User: What surface of the target does this nanobody cover?

Model: The target is a MmcQ/YjbR family DNA-binding protein from Rikenellaceae. The nanobody covers a patch of strands and loops, with aromatic side chains beside a cluster of acidic ones.

User: These are the starting sequences, each numbered sequentially, with no antibody numbering scheme.

Target: MDILDLREYVLSLPRAEETTPFDDATIVYKIAGKWFMVVDVEDLSHIVIHHPVERGIALRDEWREIVPAWHFNKRYWSSVRLDGDLPEAVVRELIRESYIFTIRHNVTPKARREELLRGAEIVAN

Nanobody: QVQLVESGGGLVQVGGSLRLSCVVSGSVEAYPGMGWYRQAPGKRREMVADIYLRDRTKYAGSVKGRFTISRDNAKKTSYLQMNNVKPEDTGVYYCRLYSDDGYWGQGTQVTVSS

The predicted pose of the binder on its target:
Amino acid sequence: MDILDLREYVLSLPRAEETTPFDDATIVYKIAGKWFMVVDVEDLSHIVIHHPVERGIALRDEWREIVPAWHFNKRYWSSVRLDGDLPEAVVRELIRESYIFTIRHNVTPKARREELLRGAEIVAN
Amino acid sequence: QVQLVESGGGLVQVGGSLRLSCVVSGSVEAYPGMGWYRQAPGKRREMVADIYLRDRTKYAGSVKGRFTISRDNAKKTSYLQMNNVKPEDTGVYYCRLYSDDGYWGQGTQVTVSS
Repeated sequence: MDILDLREYVLSLPRAEETTPFDDATIVYKIAGKWFMVVDVEDLSHIVIHHPVERGIALRDEWREIVPAWHFNKRYWSSVRLDGDLPEAVVRELIRESYIFTIRHNVTPKARREELLRGAEIVAN
Repeated sequence: QVQLVESGGGLVQVGGSLRLSCVVSGSVEAYPGMGWYRQAPGKRREMVADIYLRDRTKYAGSVKGRFTISRDNAKKTSYLQMNNVKPEDTGVYYCRLYSDDGYWGQGTQVTVSS
């Protein structure tokens, strides 16, 4: 699975930003200043994504490639292996789910959140 | 709701050792990086040591080889082991959590006496 194609997909999400907030090796993708995906360029075999608690439990139960994220709140964050049998379409959906969940859960005020979700719906196709 | 509490500061003799701890409490979403900063009176706060993903570390040149940062994910704790301390290491040491909102502790005083 090609990380550069995933990067292109992530940056196609409305107002998504790519940042390196504390070192050159840790790339953080943000929406409205809130983190929704993390990549370590020294280990491109996985990405870290954000999710609801129940979704994370289900994902880890279904896919061996999906495990609790080390150094993150494991209830809301999982590591997704890219070098296994996980289909790219599933990975892209998880990235989009992470982006949407982060808007719904972390972005304030409510009006800003609703504006961002409306923009995301337009681009979903 | 998120708090960072430093401990382990105090008086230490030149050439001695001290270990600082920082415990993160509350609900925090991500802590892929933690750090230690310090501030002497009349100076700006400066980075001392950072620890990132895969336990990659970065040190200020003035402490490299003498200080070691580490962490314990299960305890949500970072540590700064200070060895061979010098008078210029005197200051207030602050814990930092690298997250989307950023968090600081209130600081712990380290005083190096001759």

How does the binder sit?

Model: CDR1 lies against target F22, W35, F72 and W77, while CDR2 faces target D23, D40, E42 and D43. CDR3 reaches target F22, K34 and W35, and the framework meets target W70 and H71. All structures and effects on binding here are computed, not measured. Each mutant is compared with the parent, the best design up to that point.

User: What happens with V28I and A30F in the binder's CDR1, plus D55G in CDR2?

Model: The mutant ranks worse and cannot be placed reliably. Binder A30 nestles against target W35, F72 and W77, whereas V28 and D55 only graze the target. Phenylalanine may crowd those rings, though the replacements are not separated.

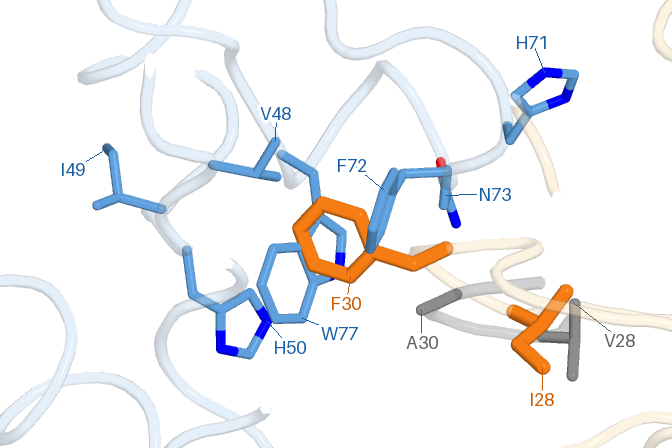
A30F and V28I overlaid on the parent's pose near target F72, N73 and W77, with old side chains gray, new ones orange and target residues blue. The close-ups each come from a single predicted structure, whose polar contacts are dashed; the text follows the consensus of the predictions, so the two can differ.

User: And S27N with P32V, both in CDR1?

Model: This pair ranks better and becomes the parent. Position 27 has no lasting contact either way. Valine 32 keeps proline's contacts with target F22 and W35 and trades F72 for T26, while binder D101 loses its salt bridge to target K34. A branched hydrophobic side chain plausibly suits this surface, but N27 may contribute too.

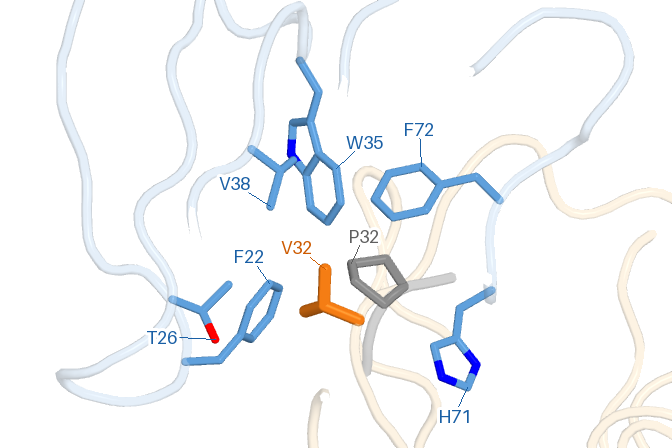
P32V among target F22, T26, W35 and F72.

User: What about R54G in CDR2?

Model: It ranks about the same, so the parent stays. Arginine's salt bridge to target D43 disappears, and glycine only brushes target D40. That bridge seems dispensable, perhaps because water competes for the charges.

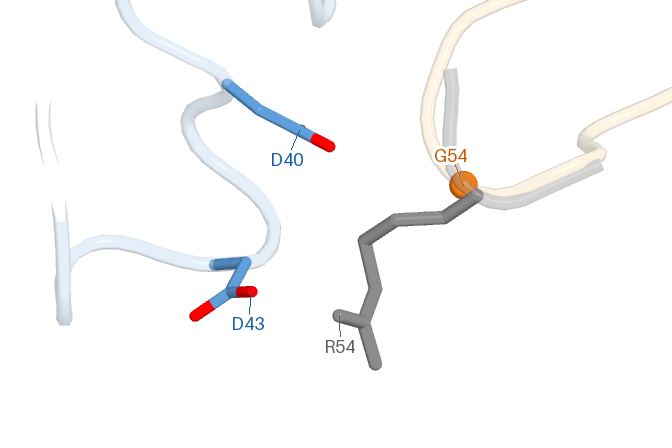
R54G beside target D40 and D43.

User: How do V32N in CDR1 and S99R in CDR3 fare?

Model: They rank far worse, with no dependable binding position. Binder V32 rests against target F22, T26 and W35, and S99 skims F22 and W35. A polar amide or a long, charged arginine could each be unwelcome beside those rings.

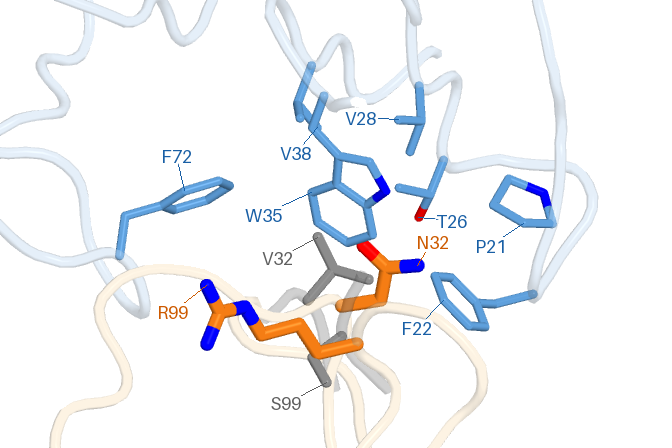
V32N and S99R overlaid on the parent's pose near target F22, T26 and W35.

User: What does A30Y do alone?

Model: Far worse is how it ranks, and its placement is uncertain. The space between target W35, F72 and W77 probably fits alanine's methyl group but not a ring, consistent with the earlier phenylalanine mutant.

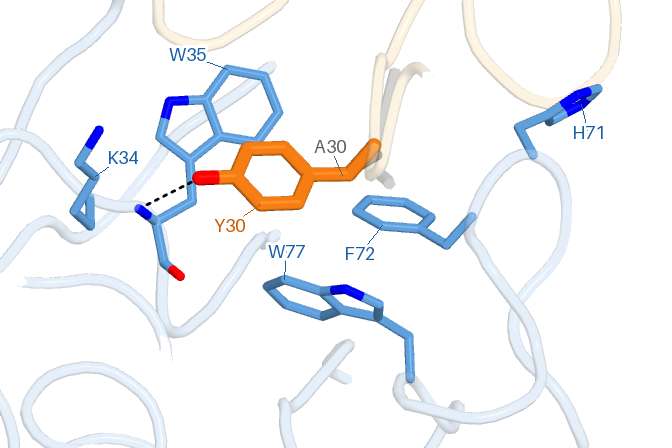
A30Y with target W35, F72 and W77.

User: And D100E in CDR3?

Model: That ranks better and is carried forward. Aspartate only leans on target W35. Glutamate also hydrogen-bonds to the W35 backbone and forms a salt bridge with target K34. The charge is unchanged, so the extra carbon's reach is the likely benefit.

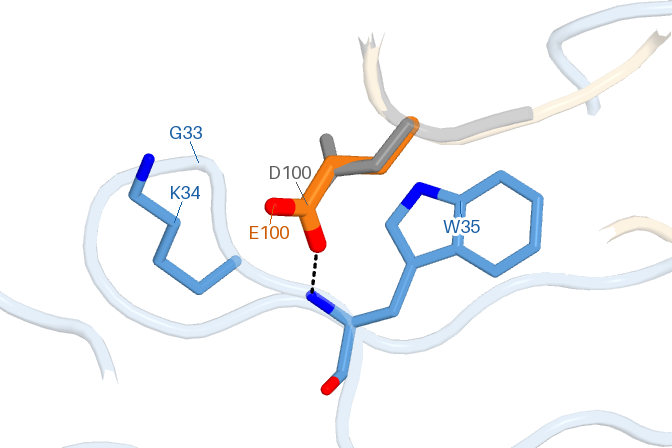
D100E beside target G33, K34 and W35.

User: What about A30P, K58L and E100Q, one in each CDR?

Model: Together they rank far worse. Proline keeps alanine's aromatic neighbors, but binder E29 next door loses its hydrogen bonds to target N73, suggesting a distorted loop. Leucine gives up K58's salt bridge to target D23. Glutamine keeps the bond to the target W35 backbone but loses the bridge to K34. Any of these could be responsible.

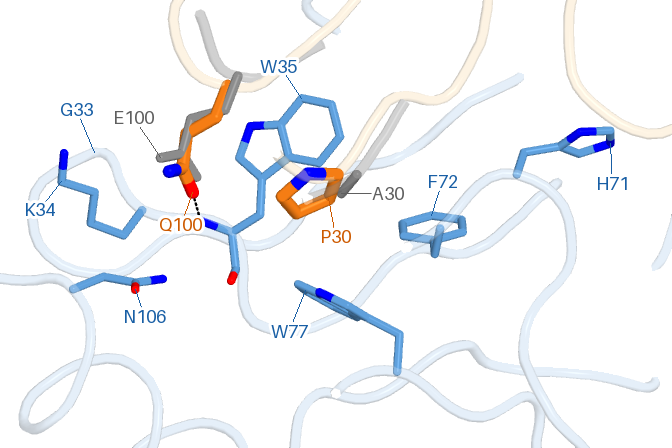
E100Q and A30P near target K34, W35, F72 and W77.

User: How about E29S in CDR1 with R54N in CDR2?

Model: The combination ranks worse. Serine keeps the backbone bond to target N73 and a hydrogen bond to W77, but drops the other bond to N73. Asparagine swaps the bridge to target D43 for a hydrogen bond to D40. Binder R56 also loses its bridge to target D23 and its bond to T26, gaining contacts with A25 and E42. This CDR2 rearrangement may be the cost.

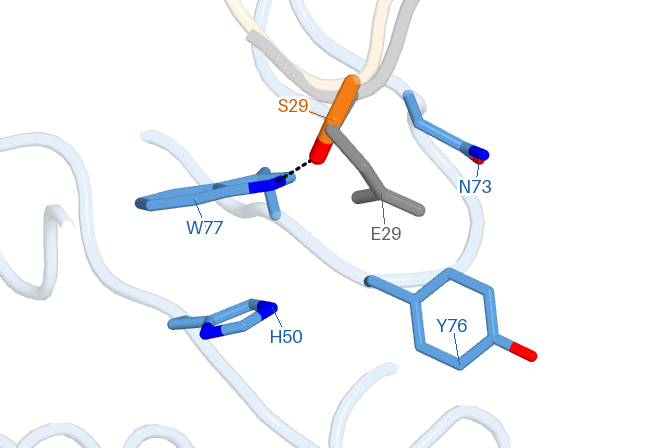
E29S near target H50, N73, Y76 and W77.

User: And Y31N, L53G and Y98A, again across the CDRs?

Model: This mutant ranks far worse and finds no convincing fit. In the parent, Y31 lies against target H71 and bonds to it backbone to backbone, L53 touches target D40, and Y98 covers target F22. Shrinking them all probably removes too much contact surface, though their shares are unknown.

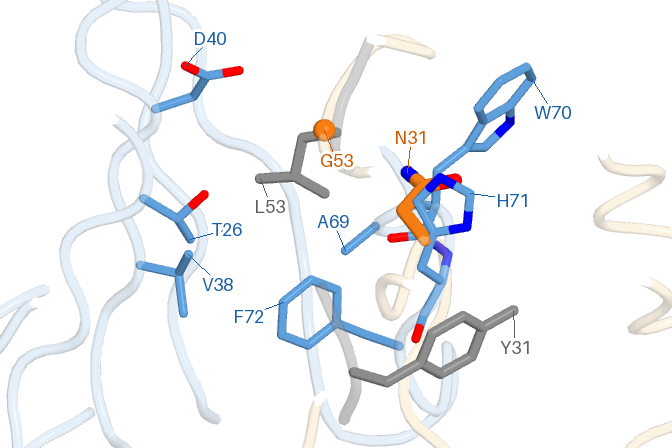
L53G and Y31N overlaid on the parent's pose near target T26, D40 and H71.

User: What comes of E29D and R54G with G102D in CDR3?

Model: The result ranks better, making it the new parent. Aspartate 29 keeps the bonds to target N73 and touches W77 without hydrogen-bonding to it. Glycine 54 again gives up the bridge to target D43, and position 102 makes no persistent contact before or after. R54G alone was neutral, which points toward the other replacements, but the contacts do not explain the gain.

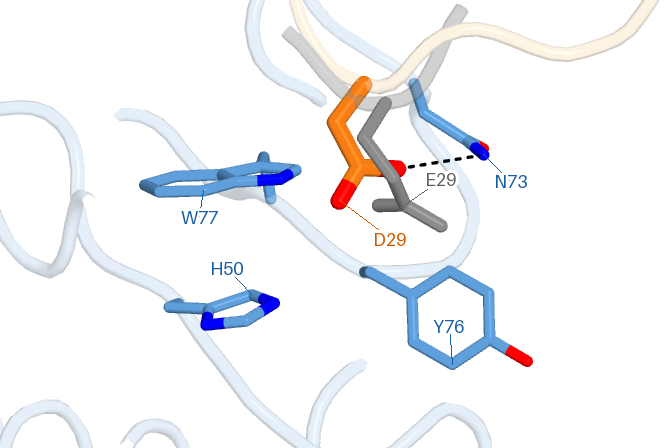
E29D near target H50, N73, Y76 and W77.

User: Then D29S?

Model: Serine ranks better and is kept. It retains only the backbone bond to target N73, shedding aspartate's other bond to N73 and its contact with W77. Perhaps a small neutral group is easier to accommodate than a carboxylate. The earlier E29S mutant may therefore have suffered from R54N or its different background.

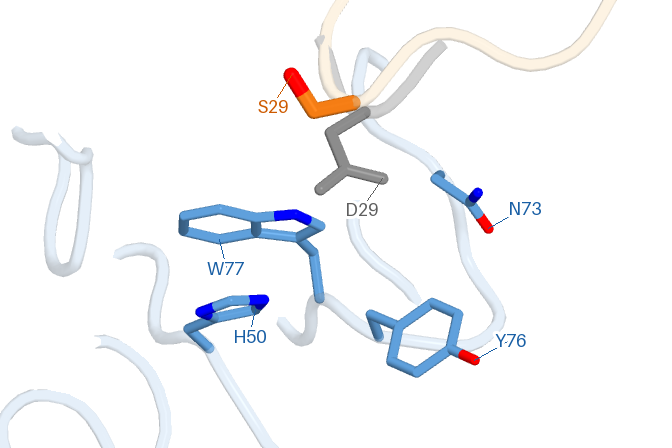
D29S near target H50, N73, Y76 and W77.

User: What about Y31N paired with E100Y?

Model: The pair ranks far worse, leaving the binder's position unresolved. It removes the tyrosine ring that meets target H71 and the glutamate that bonds to the target W35 backbone. Both mutants containing Y31N do badly, which suggests the ring matters, but neither isolates it.

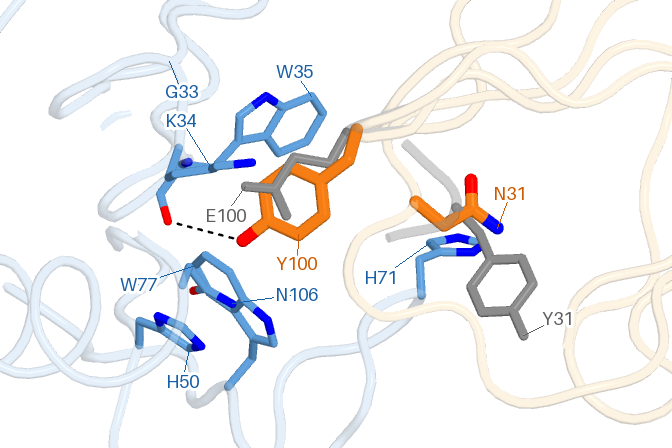
E100Y and Y31N with target K34, W35, H71 and W77.

User: And V28M in CDR1?

Model: It ranks far worse. Both side chains merely graze target N73. Binder S29 and A30 gain contacts with target W77, while the binder's framework N73 loses its hydrogen bond to the target W70 backbone. Valine may help shape the loop, though these shifts hardly explain so large a drop.

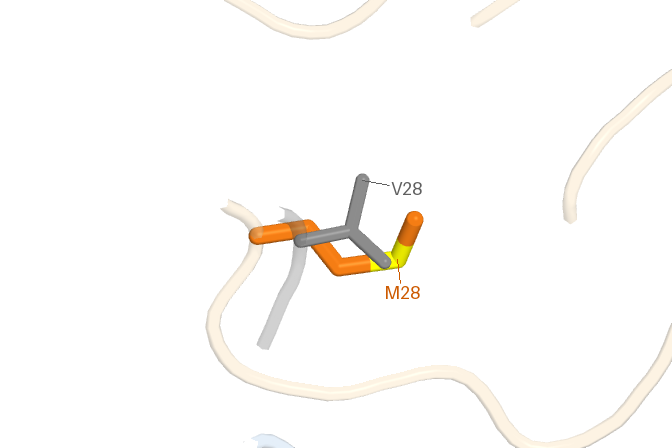
V28M, with no target residue near enough to be drawn.

User: How does A30G compare?

Model: Glycine ranks worse. Alanine's close contact with target W35 and F72 fades to a light touch. Despite some new contacts elsewhere, binder V32 leaves target F72, L53 leaves target H71, and the framework bond to target W70 goes. The methyl group probably fills a small hollow and steadies the loop.

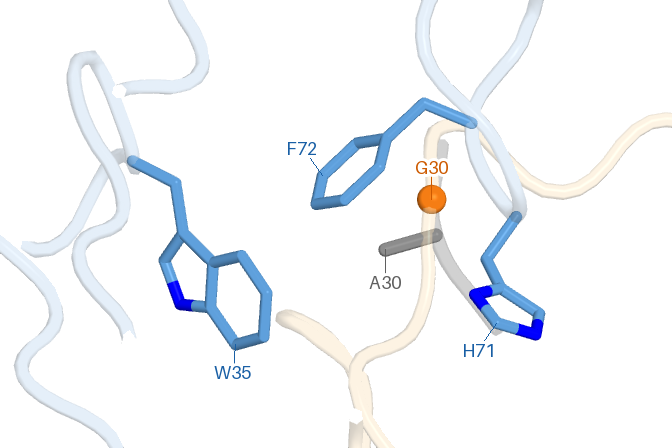
A30G beside target W35, H71 and F72.

User: What if E100D restores the original residue?

Model: The reversal ranks worse. Aspartate still touches target W35 but loses the hydrogen bond to its backbone. This agrees with the forward replacement and supports reach as the explanation.

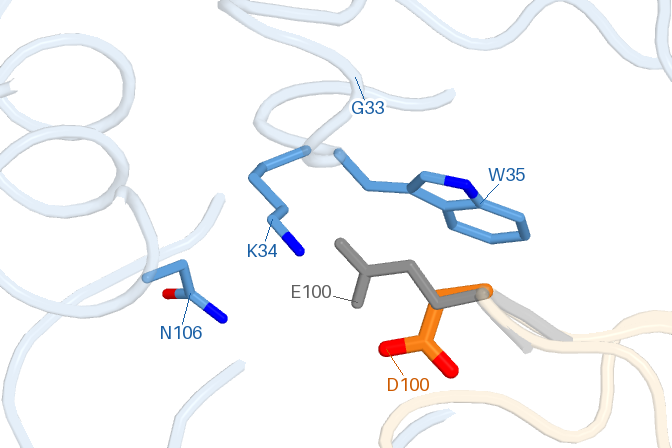
E100D beside target G33, K34 and W35.

User: And S29L with Y98F?

Model: These rank far worse. Leucine keeps the backbone bond to target N73 and adds contacts with Y76 and W77, and phenylalanine still covers target F22. However, binder V32 leaves target F72, and the framework bond to target W70 is lost. Leucine's bulk may displace CDR1, or tyrosine's hydroxyl may matter in a way the contacts do not show.

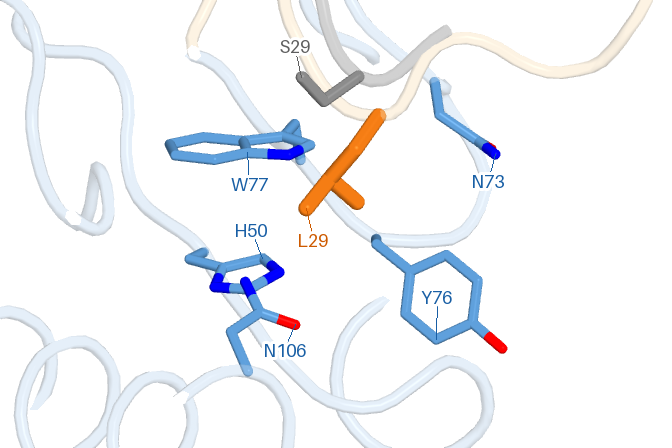
S29L near target N73, Y76 and W77.

User: Which design is best overall?

Model: The parent produced by D29S, which ranks far better than the start and has a confidently predicted interface. Relative to the start, it carries S27N, E29S, P32V, R54G, D100E and G102D.

Final nanobody: QVQLVESGGGLVQVGGSLRLSCVVSGNVSAYVGMGWYRQAPGKRREMVADIYLGDRTKYAGSVKGRFTISRDNAKKTSYLQMNNVKPEDTGVYYCRLYSEDDYWGQGTQVTVSS

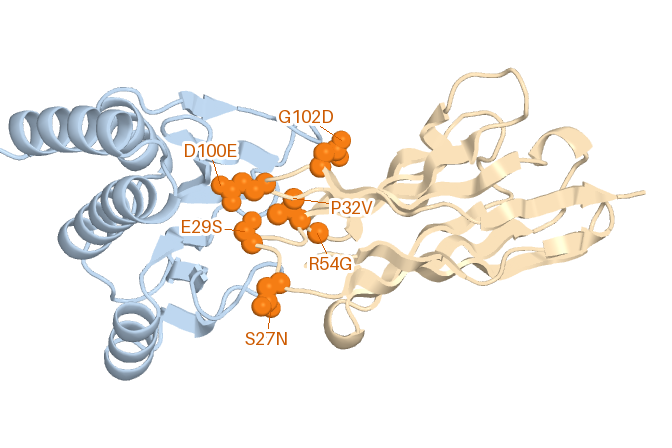
The final complex, with the target pale blue, the binder pale orange and side chains that differ from the start as orange spheres.

User: So what does this target want from a binder?

Model: The predictions favor a closely fitted CDR1: valine at 28, serine at 29 with its backbone bonded to target N73, and alanine at 30 against target W35 and F72. Glutamate is preferred over aspartate at 100, where it reaches the target W35 backbone. With less direct evidence, the predictions also support tyrosine at 31 against target H71 and a compact hydrophobic valine at 32 among target F22, W35 and F72.

The modelled interface also rests on binder Y52 and Y98 against target F22, L53 against target T26, D40 and H71, R56 bridging to target D23 and D40, and framework N73 bonding to target W70 and H71. None of these is tested alone. Position 54 needs no positive charge.

The predictions argue against rings or glycine at 30, methionine at 28 and, more tentatively, asparagine at 31 or 32 and leucine at 29. Extra contacts do not reliably help here, and keeping CDR1 seated against the target's aromatic residues appears to matter more.